A binder for this site on a winged helix-turn-helix transcriptional regulator from Deferribacterales faced a mixed chemical problem: covering two adjacent, greasy methionines while accommodating the lysines and glutamates around them. All structures and binding effects described here came from model predictions, and none is an experimental finding.

Target sequence: MNIYDIYAEKLKVLGHPIRLQLVHGLSKKECNVTKISEMMSIPQAIISRHLSLLKNAGIVEGERDKNVICYKVIDEKIRKIVDILMEEEE

Starting antibody Fv: VH: QVQLVQSGAEVKKPGASVKVSCKAFGYTFTSSLIHWVRQAPGQGLEWVGWINLDKGKTNYAQKFQGRVTMTRDTSISTAYMELSRLRSDDTAVYYCARSHGGTWPLDIWGQGTMVTVSS VL: DIQMTQSPSSVSASVGDRVTIACRASESIDKHLNWYQQRPGKAPQLLIYAADSLQSGVPSRFSGSGSGTDFTLTINSLQPEDFATYYCQQYDNIPATFGGGTKLEIK

A model of the two together, with the target as the first chain:
Amino acid sequence: MNIYDIYAEKLKVLGHPIRLQLVHGLSKKECNVTKISEMMSIPQAIISRHLSLLKNAGIVEGERDKNVICYKVIDEKIRKIVDILMEEEE
Amino acid sequence: QVQLVQSGAEVKKPGASVKVSCKAFGYTFTSSLIHWVRQAPGQGLEWVGWINLDKGKTNYAQKFQGRVTMTRDTSISTAYMELSRLRSDDTAVYYCARSHGGTWPLDIWGQGTMVTVSS
Amino acid sequence: DIQMTQSPSSVSASVGDRVTIACRASESIDKHLNWYQQRPGKAPQLLIYAADSLQSGVPSRFSGSGSGTDFTLTINSLQPEDFATYYCQQYDNIPATFGGGTKLEIK
């Protein structure tokens, strides 16, 4: 497996509006699915499904925090790419 | 060139209402939330609430529930906060500020709108 | 509501100094804490999010630490542009609440 195969798959998984928004938001360290669901106005089940896809691609990881799973972005290059895409002039 | 530009200063009498606007430039308006935060003269910051700009869902601090209404017009990339039944202790600079979906860091702030409530 | 207590309320320092500012929550907020800088007559600007994460474009002389109830903002090698008021903000529970601010003055 070469580096092009690895990152082509990650970019494919990232290619969805909700998943892009989740990765961008998770880079700001709000990780609680219930709070994310409320603020994005998207049902928790849908959020959880998209987080699972990101986790399986190695972009995010779930971490137990008390009685909830807290997600974070673990692929630093993907985080930087999303930051560049969302970067605004100035 | 990302910025939030707010409407001008307002002077109101007690019991009146005020509606402050916050226009977004340089980014996709509906990809974010707008929070409203106020600052009384010489005082600290106080969170008023947020609006999800895509879906229109709101969340208000309990202190303002029943007096505040947050709306948006996506066709002109503008958020609004209306505060009714004004009292002298509502005198403050009102800021709009952006966060990304599902998060709290306020990474872009409007310039503020001074609202003065006096007899 | 979660009360946020900042100390000191003001501090005088010289360019080049190291300054620390404390923020204490009335109950545990984990790492759900942001720091903002407000220069006179200007809107606040985000410095630190999630207690210890540096916002993009913020100089590395700023750092945050803490978890639970006790948090600090540290400015290493103070610069002229750092003289401002600093606010912490919790977002663990609604309403989000801010500390009372710490004014950093030039000496």

Numbering is sequential along each chain. Binder residues are marked heavy or light, and unmarked residues belong to the target. Each trial was built on the best design so far and compared with it.

Trial 1 paired heavy N52T with light D92W and scored far below the start. Heavy N52 had hydrogen-bonded to the backbone of M39 and M40, while light D92 had held K35 through a salt bridge and a backbone hydrogen bond. The variant could not be placed reliably, but threonine's shorter reach and the lost charge were both plausible costs.

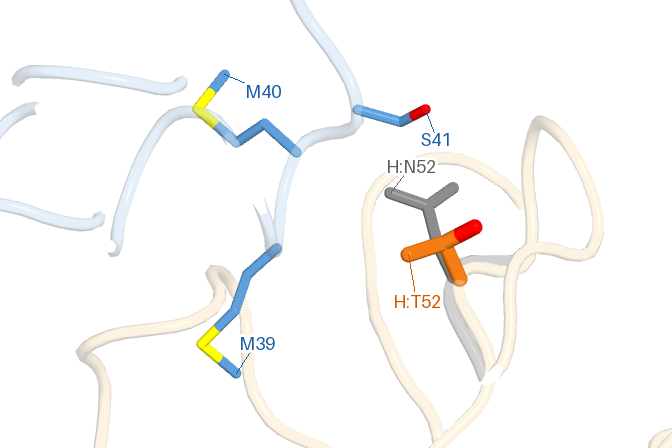
Heavy N52T overlaid on the earlier pose near M39, M40 and S41, with the old side chain gray, the new one orange and target residues blue. These views use one predicted model apiece and draw its polar contacts as dashes; only those that persist from model to model count as bonds in the text.

In trial 2, heavy H35L and G102N made the modelled interface deteriorate sharply. Heavy H35 had grazed M39, and heavy G102 had lain lightly against E30, I36, M39 and M40. Adding a side chain there may have crowded the loop, although no trustworthy pose emerged to show it.

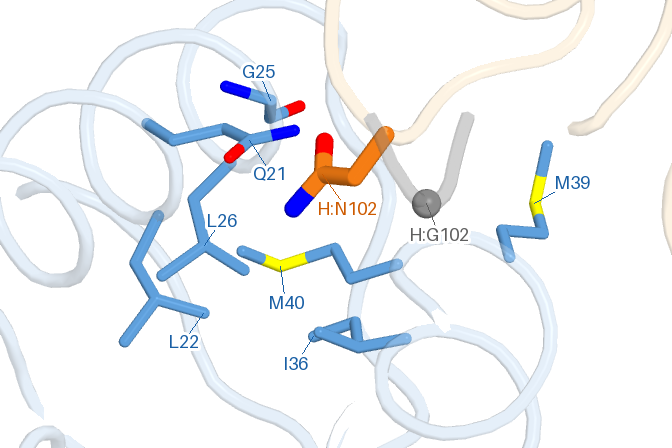
Heavy G102N among target residues including L22, G25, I36 and M40.

Trial 3 combined heavy K57Y, G102S and T103G and was far inferior by the score. Heavy K57 had rested on S41, and heavy T103 on G25 and K28. The new arrangement was uncertain, but glycine at heavy 103 left no side chain to supply that packing.

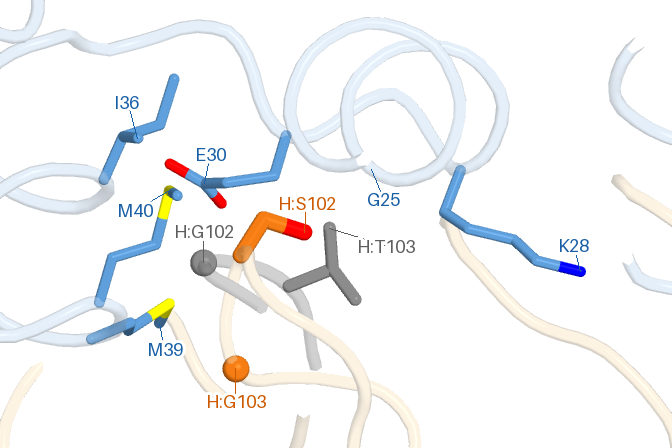
Heavy G102S and T103G near G25, K28, E30 and M39.

Heavy H100S and T103K with light H32Y and Y49E, trial 4, scored far below the start. Heavy H100 had packed against H24 and light Y49 against K28, while light H32 had brushed E30 and K35. Losing two packing rings, or bringing a lysine near K28, could have hurt, though the model settled on no pose.

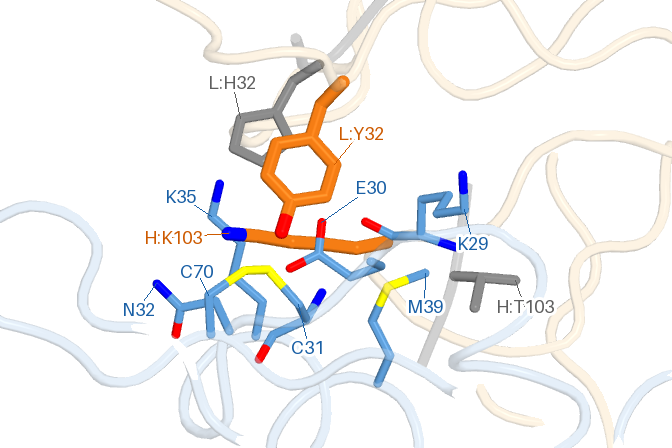
Heavy T103K and light H32Y overlaid on the earlier pose near K29, E30 and K35.

With heavy H35N, W50M, H100L and G101W in trial 5, the modelled interface deteriorated greatly. The swaps removed the tryptophan covering E38 and M39 and the histidine against H24, and put a bulky ring where glycine had skimmed Q21, G25 and M40. No dependable pose resulted, and the effects could not be separated.

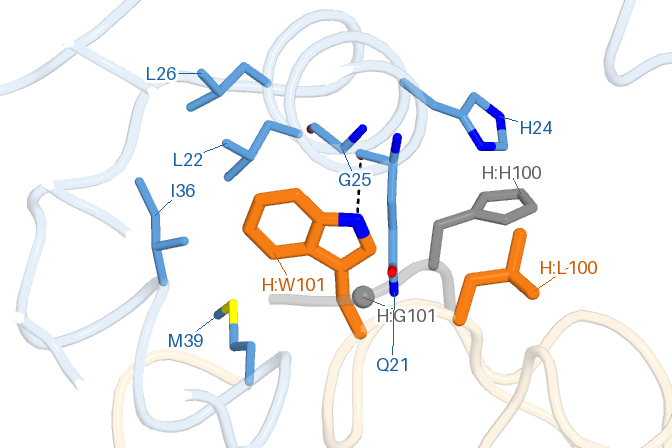
Heavy G101W and H100L near Q21, H24, G25 and M39.

Trial 6 introduced heavy G101L with light D92E and I94L and scored above the start, so all three were carried forward. Heavy L101 lightly touched Q21, M39 and M40, a reasonable setting for a hydrophobic side chain. Light E92 kept both interactions with K35, and light 94 had no persistent contact before or after. Heavy N59 lost its hydrogen bond to E38, so the contacts did not clearly explain the gain.

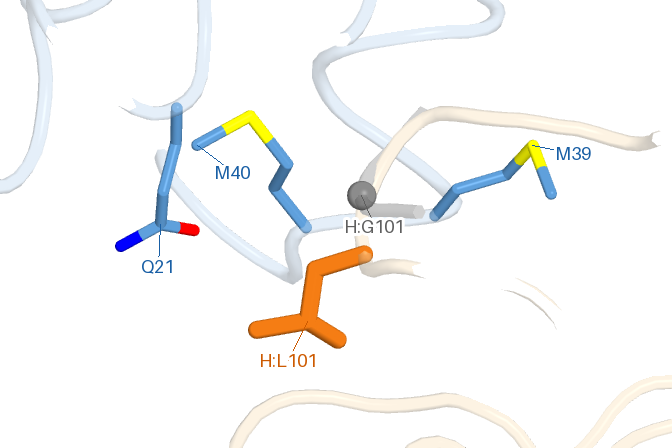
Heavy G101L beside Q21, M39 and M40.

Trial 7, heavy L53A with light K31I, was superior by the score and became the best design so far. Light I31 packed against K29, where the lysine had made no lasting contact, and heavy 53 stayed off the target. Isoleucine may have suited the hydrocarbon stem of K29 better than another positive charge did, but neither swap was tested alone.

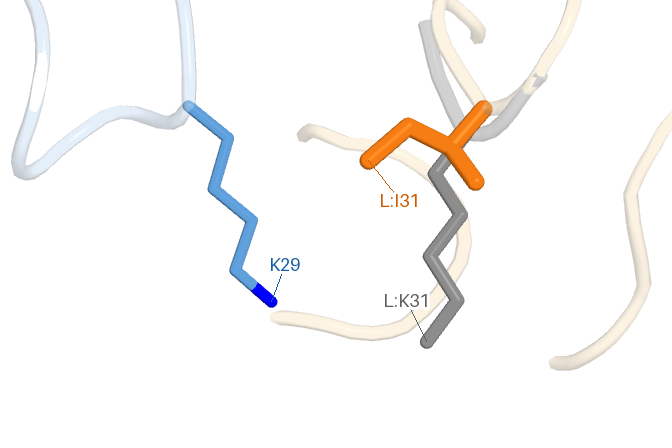
Light K31I beside K29.

In trial 8, heavy N59D and L101V with light Y49R and A50R scored far below the best design so far. Light Y49 and A50 had lain against K28 and K29, and the two heavy residues had made only glancing contacts. The pose became unreliable, possibly because arginines now faced lysines and an aspartate approached E38.

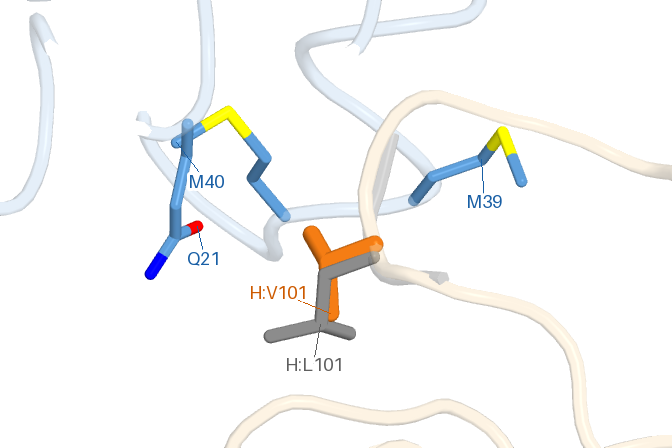
Heavy L101V beside Q21, M39 and M40.

Trial 9 brought heavy H100Y and G102P with light I31E and H32F, and the modelled interface deteriorated severely. The swaps replaced residues that had packed on H24 and K29, and proline may have denied the heavy loop a shape that glycine allowed. The new contacts could not be read with confidence.

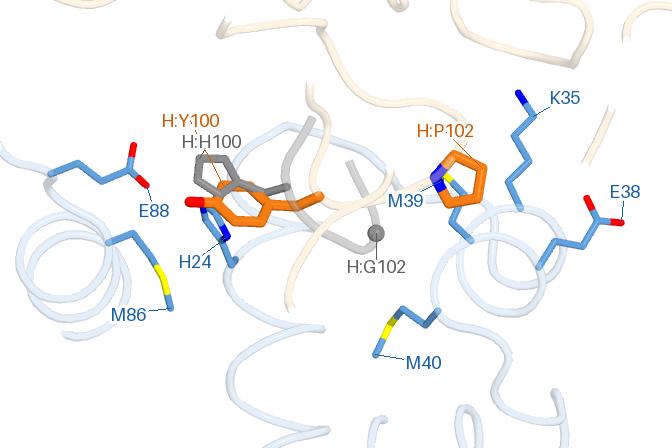
Heavy G102P and H100Y overlaid on the earlier pose near H24, M39, M40 and E88.

Trial 10 brought heavy L33M, T103M and P105D with light H32F, and the modelled interface improved, so all four were kept. Heavy M33 still covered M39, and the longer heavy M103 added H24 to its contacts with G25, K28 and E30. Heavy D105 formed a salt bridge with K28, whereas proline had merely grazed E30. Light F32 only brushed K29. Elsewhere, heavy K57 gained a hydrogen bond to the E38 backbone, and light Y91 lost a backbone hydrogen bond to K35. Wider packing and the new charge pair were likely contributors, though the credit belonged to the group.

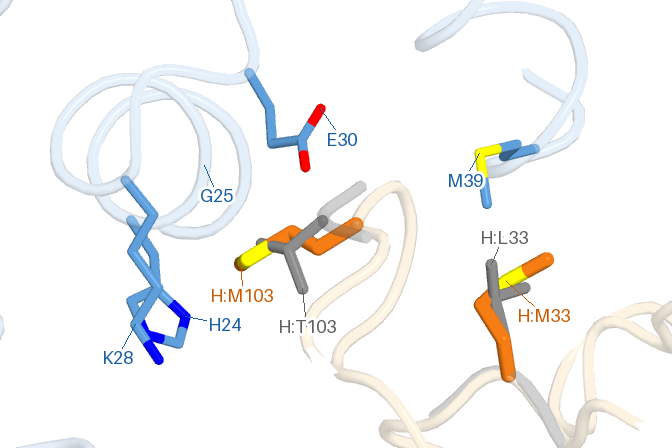
Heavy T103M and L33M with H24, G25, K28, E30 and M39.

Heavy K55R, L101F and G102Y with light E92Q, trial 11, proved far inferior by the score. Heavy R55 stayed on S41, and heavy F101 packed against Q21. Heavy Y102 made extensive contacts, including hydrogen bonds to the backbone of L22 and L26. Light Q92, however, lost the salt bridge and backbone hydrogen bond to K35, although light Y91 regained its own bond. The lost charge pair, or strain from fitting the rings, may have outweighed the added contact.

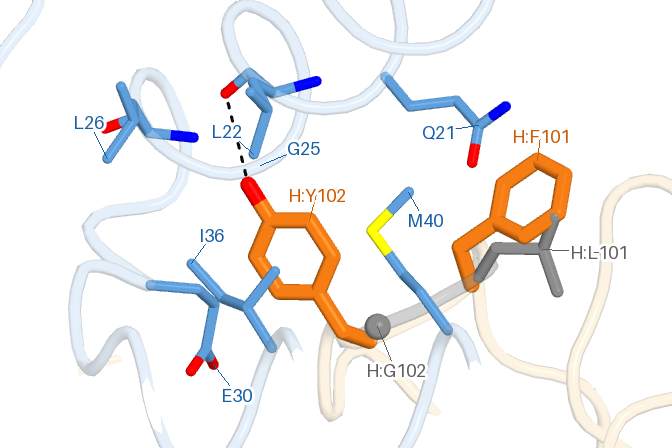
Heavy G102Y and L101F near Q21, L22, L26 and M40.

Trial 12 joined heavy H100I and G102N to light D30E and S53T and scored far below the best design so far. Heavy H100 had packed against H24 and light S53 had hydrogen-bonded to K29, while the swap at light 30 retained a negative charge that had sat near D65. Placement was uncertain, but another setback involving heavy 102 suggested that glycine mattered there.

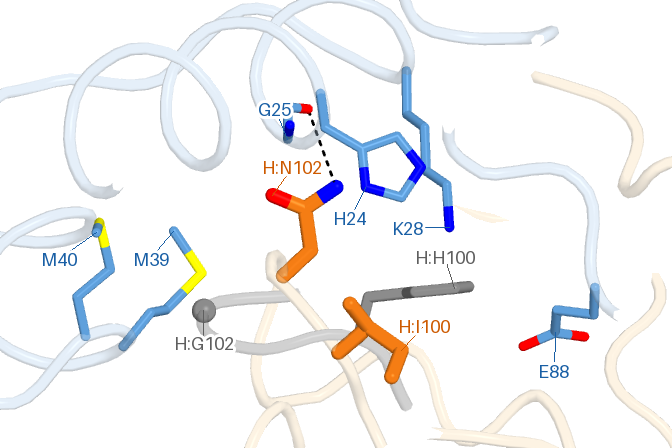
Heavy G102N and H100I near H24, G25, M39 and M40.

In trial 13, heavy L101I with light Y49R and S53R made the modelled interface deteriorate steeply. Heavy I101 packed more closely on Q21 and M40, but light R49 hardly reached K28, and light R53 traded the hydrogen bond to K29 for a position near the like-charged R79. Heavy W104 also lost its backbone hydrogen bond to E30. The arginines seemed the likelier cause, given this positive patch.

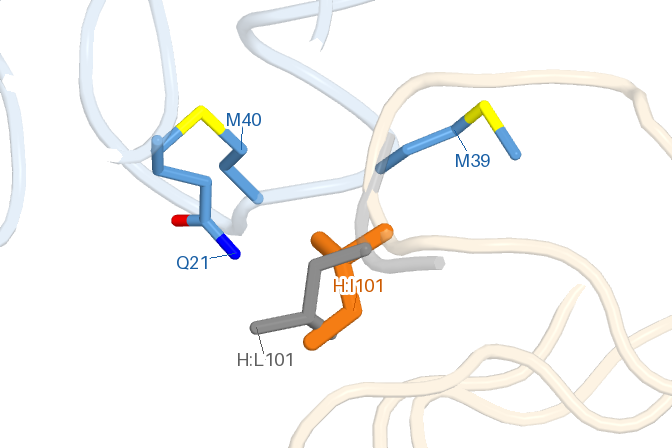
Heavy L101I beside Q21, M39 and M40.

Trial 14, heavy Y27K, W50K and W104V, was greatly inferior by the score. Both tryptophans had packed against M39, whereas heavy Y27 had only skimmed E88. Stripping the broad rings from that methionine probably hurt, though the model gave no reliable structure to check.

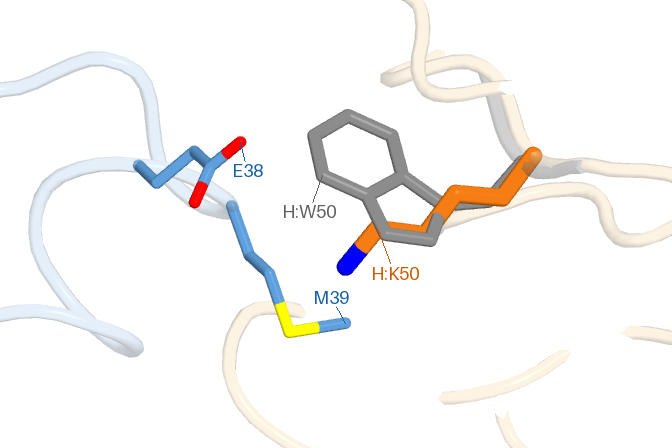
Heavy W50K overlaid on the earlier pose beside E38 and M39.

Trial 15 combined heavy N52Q with light I31P, A50E and Y91R and scored far below the best design so far. Heavy N52 had bonded to the M39 backbone, light I31 and A50 had packed against K29, and light Y91 had brushed E30 and K35. Glutamine may have been too long for that bond, but with four swaps and an uncertain pose, the cause stayed open.

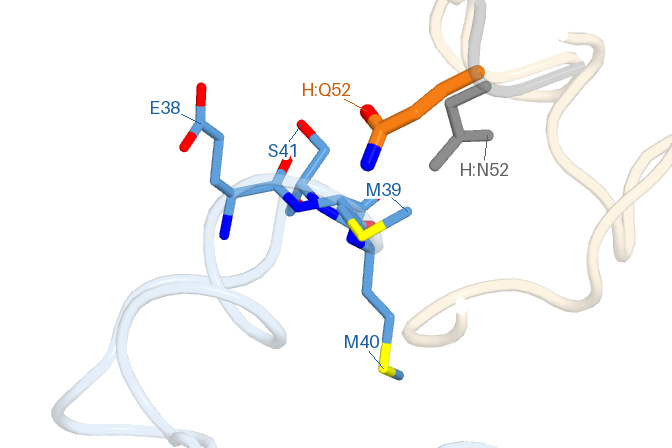
Heavy N52Q overlaid on the earlier pose near E38, M39, M40 and S41.

The overall best was the trial 10 design, which scored far above the start and had a confidently predicted interface. It carried heavy L33M, L53A, G101L, T103M and P105D with light K31I, H32F, D92E and I94L.

Final sequence: VH: QVQLVQSGAEVKKPGASVKVSCKAFGYTFTSSMIHWVRQAPGQGLEWVGWINADKGKTNYAQKFQGRVTMTRDTSISTAYMELSRLRSDDTAVYYCARSHLGMWDLDIWGQGTMVTVSS VL: DIQMTQSPSSVSASVGDRVTIACRASESIDIFLNWYQQRPGKAPQLLIYAADSLQSGVPSRFSGSGSGTDFTLTINSLQPEDFATYYCQQYENLPATFGGGTKLEIK

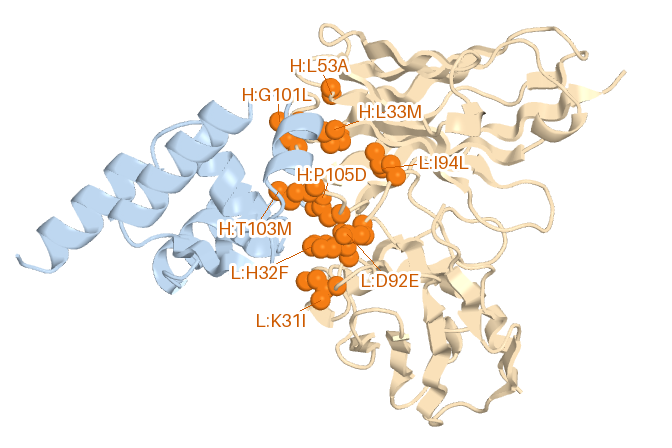
The whole final complex, with the target pale blue, the binder pale orange and side chains that differ from the start as orange spheres.

The predictions favored hydrophobic cover for M39 from heavy M33, W50 and W104, with heavy N52 bonding to its backbone. Along the helix from Q21 to K28, they favored histidine at heavy 100, leucine at heavy 101 and a long, nonpolar methionine at heavy 103. Opposite charges met around this core: light E92 with K35, heavy D105 with K28, light D52 with K29, and heavy R98 with E88. Uncharged light I31, Y49, A50 and S53 completed the contacts with K28 and K29.

Because swaps always came in groups, these preferences remained inferences. On that evidence, the predictions favored keeping glycine at heavy 102 and avoiding arginines opposite K28 and K29, loss of the acid at light 92, or removal of the tryptophans over M39.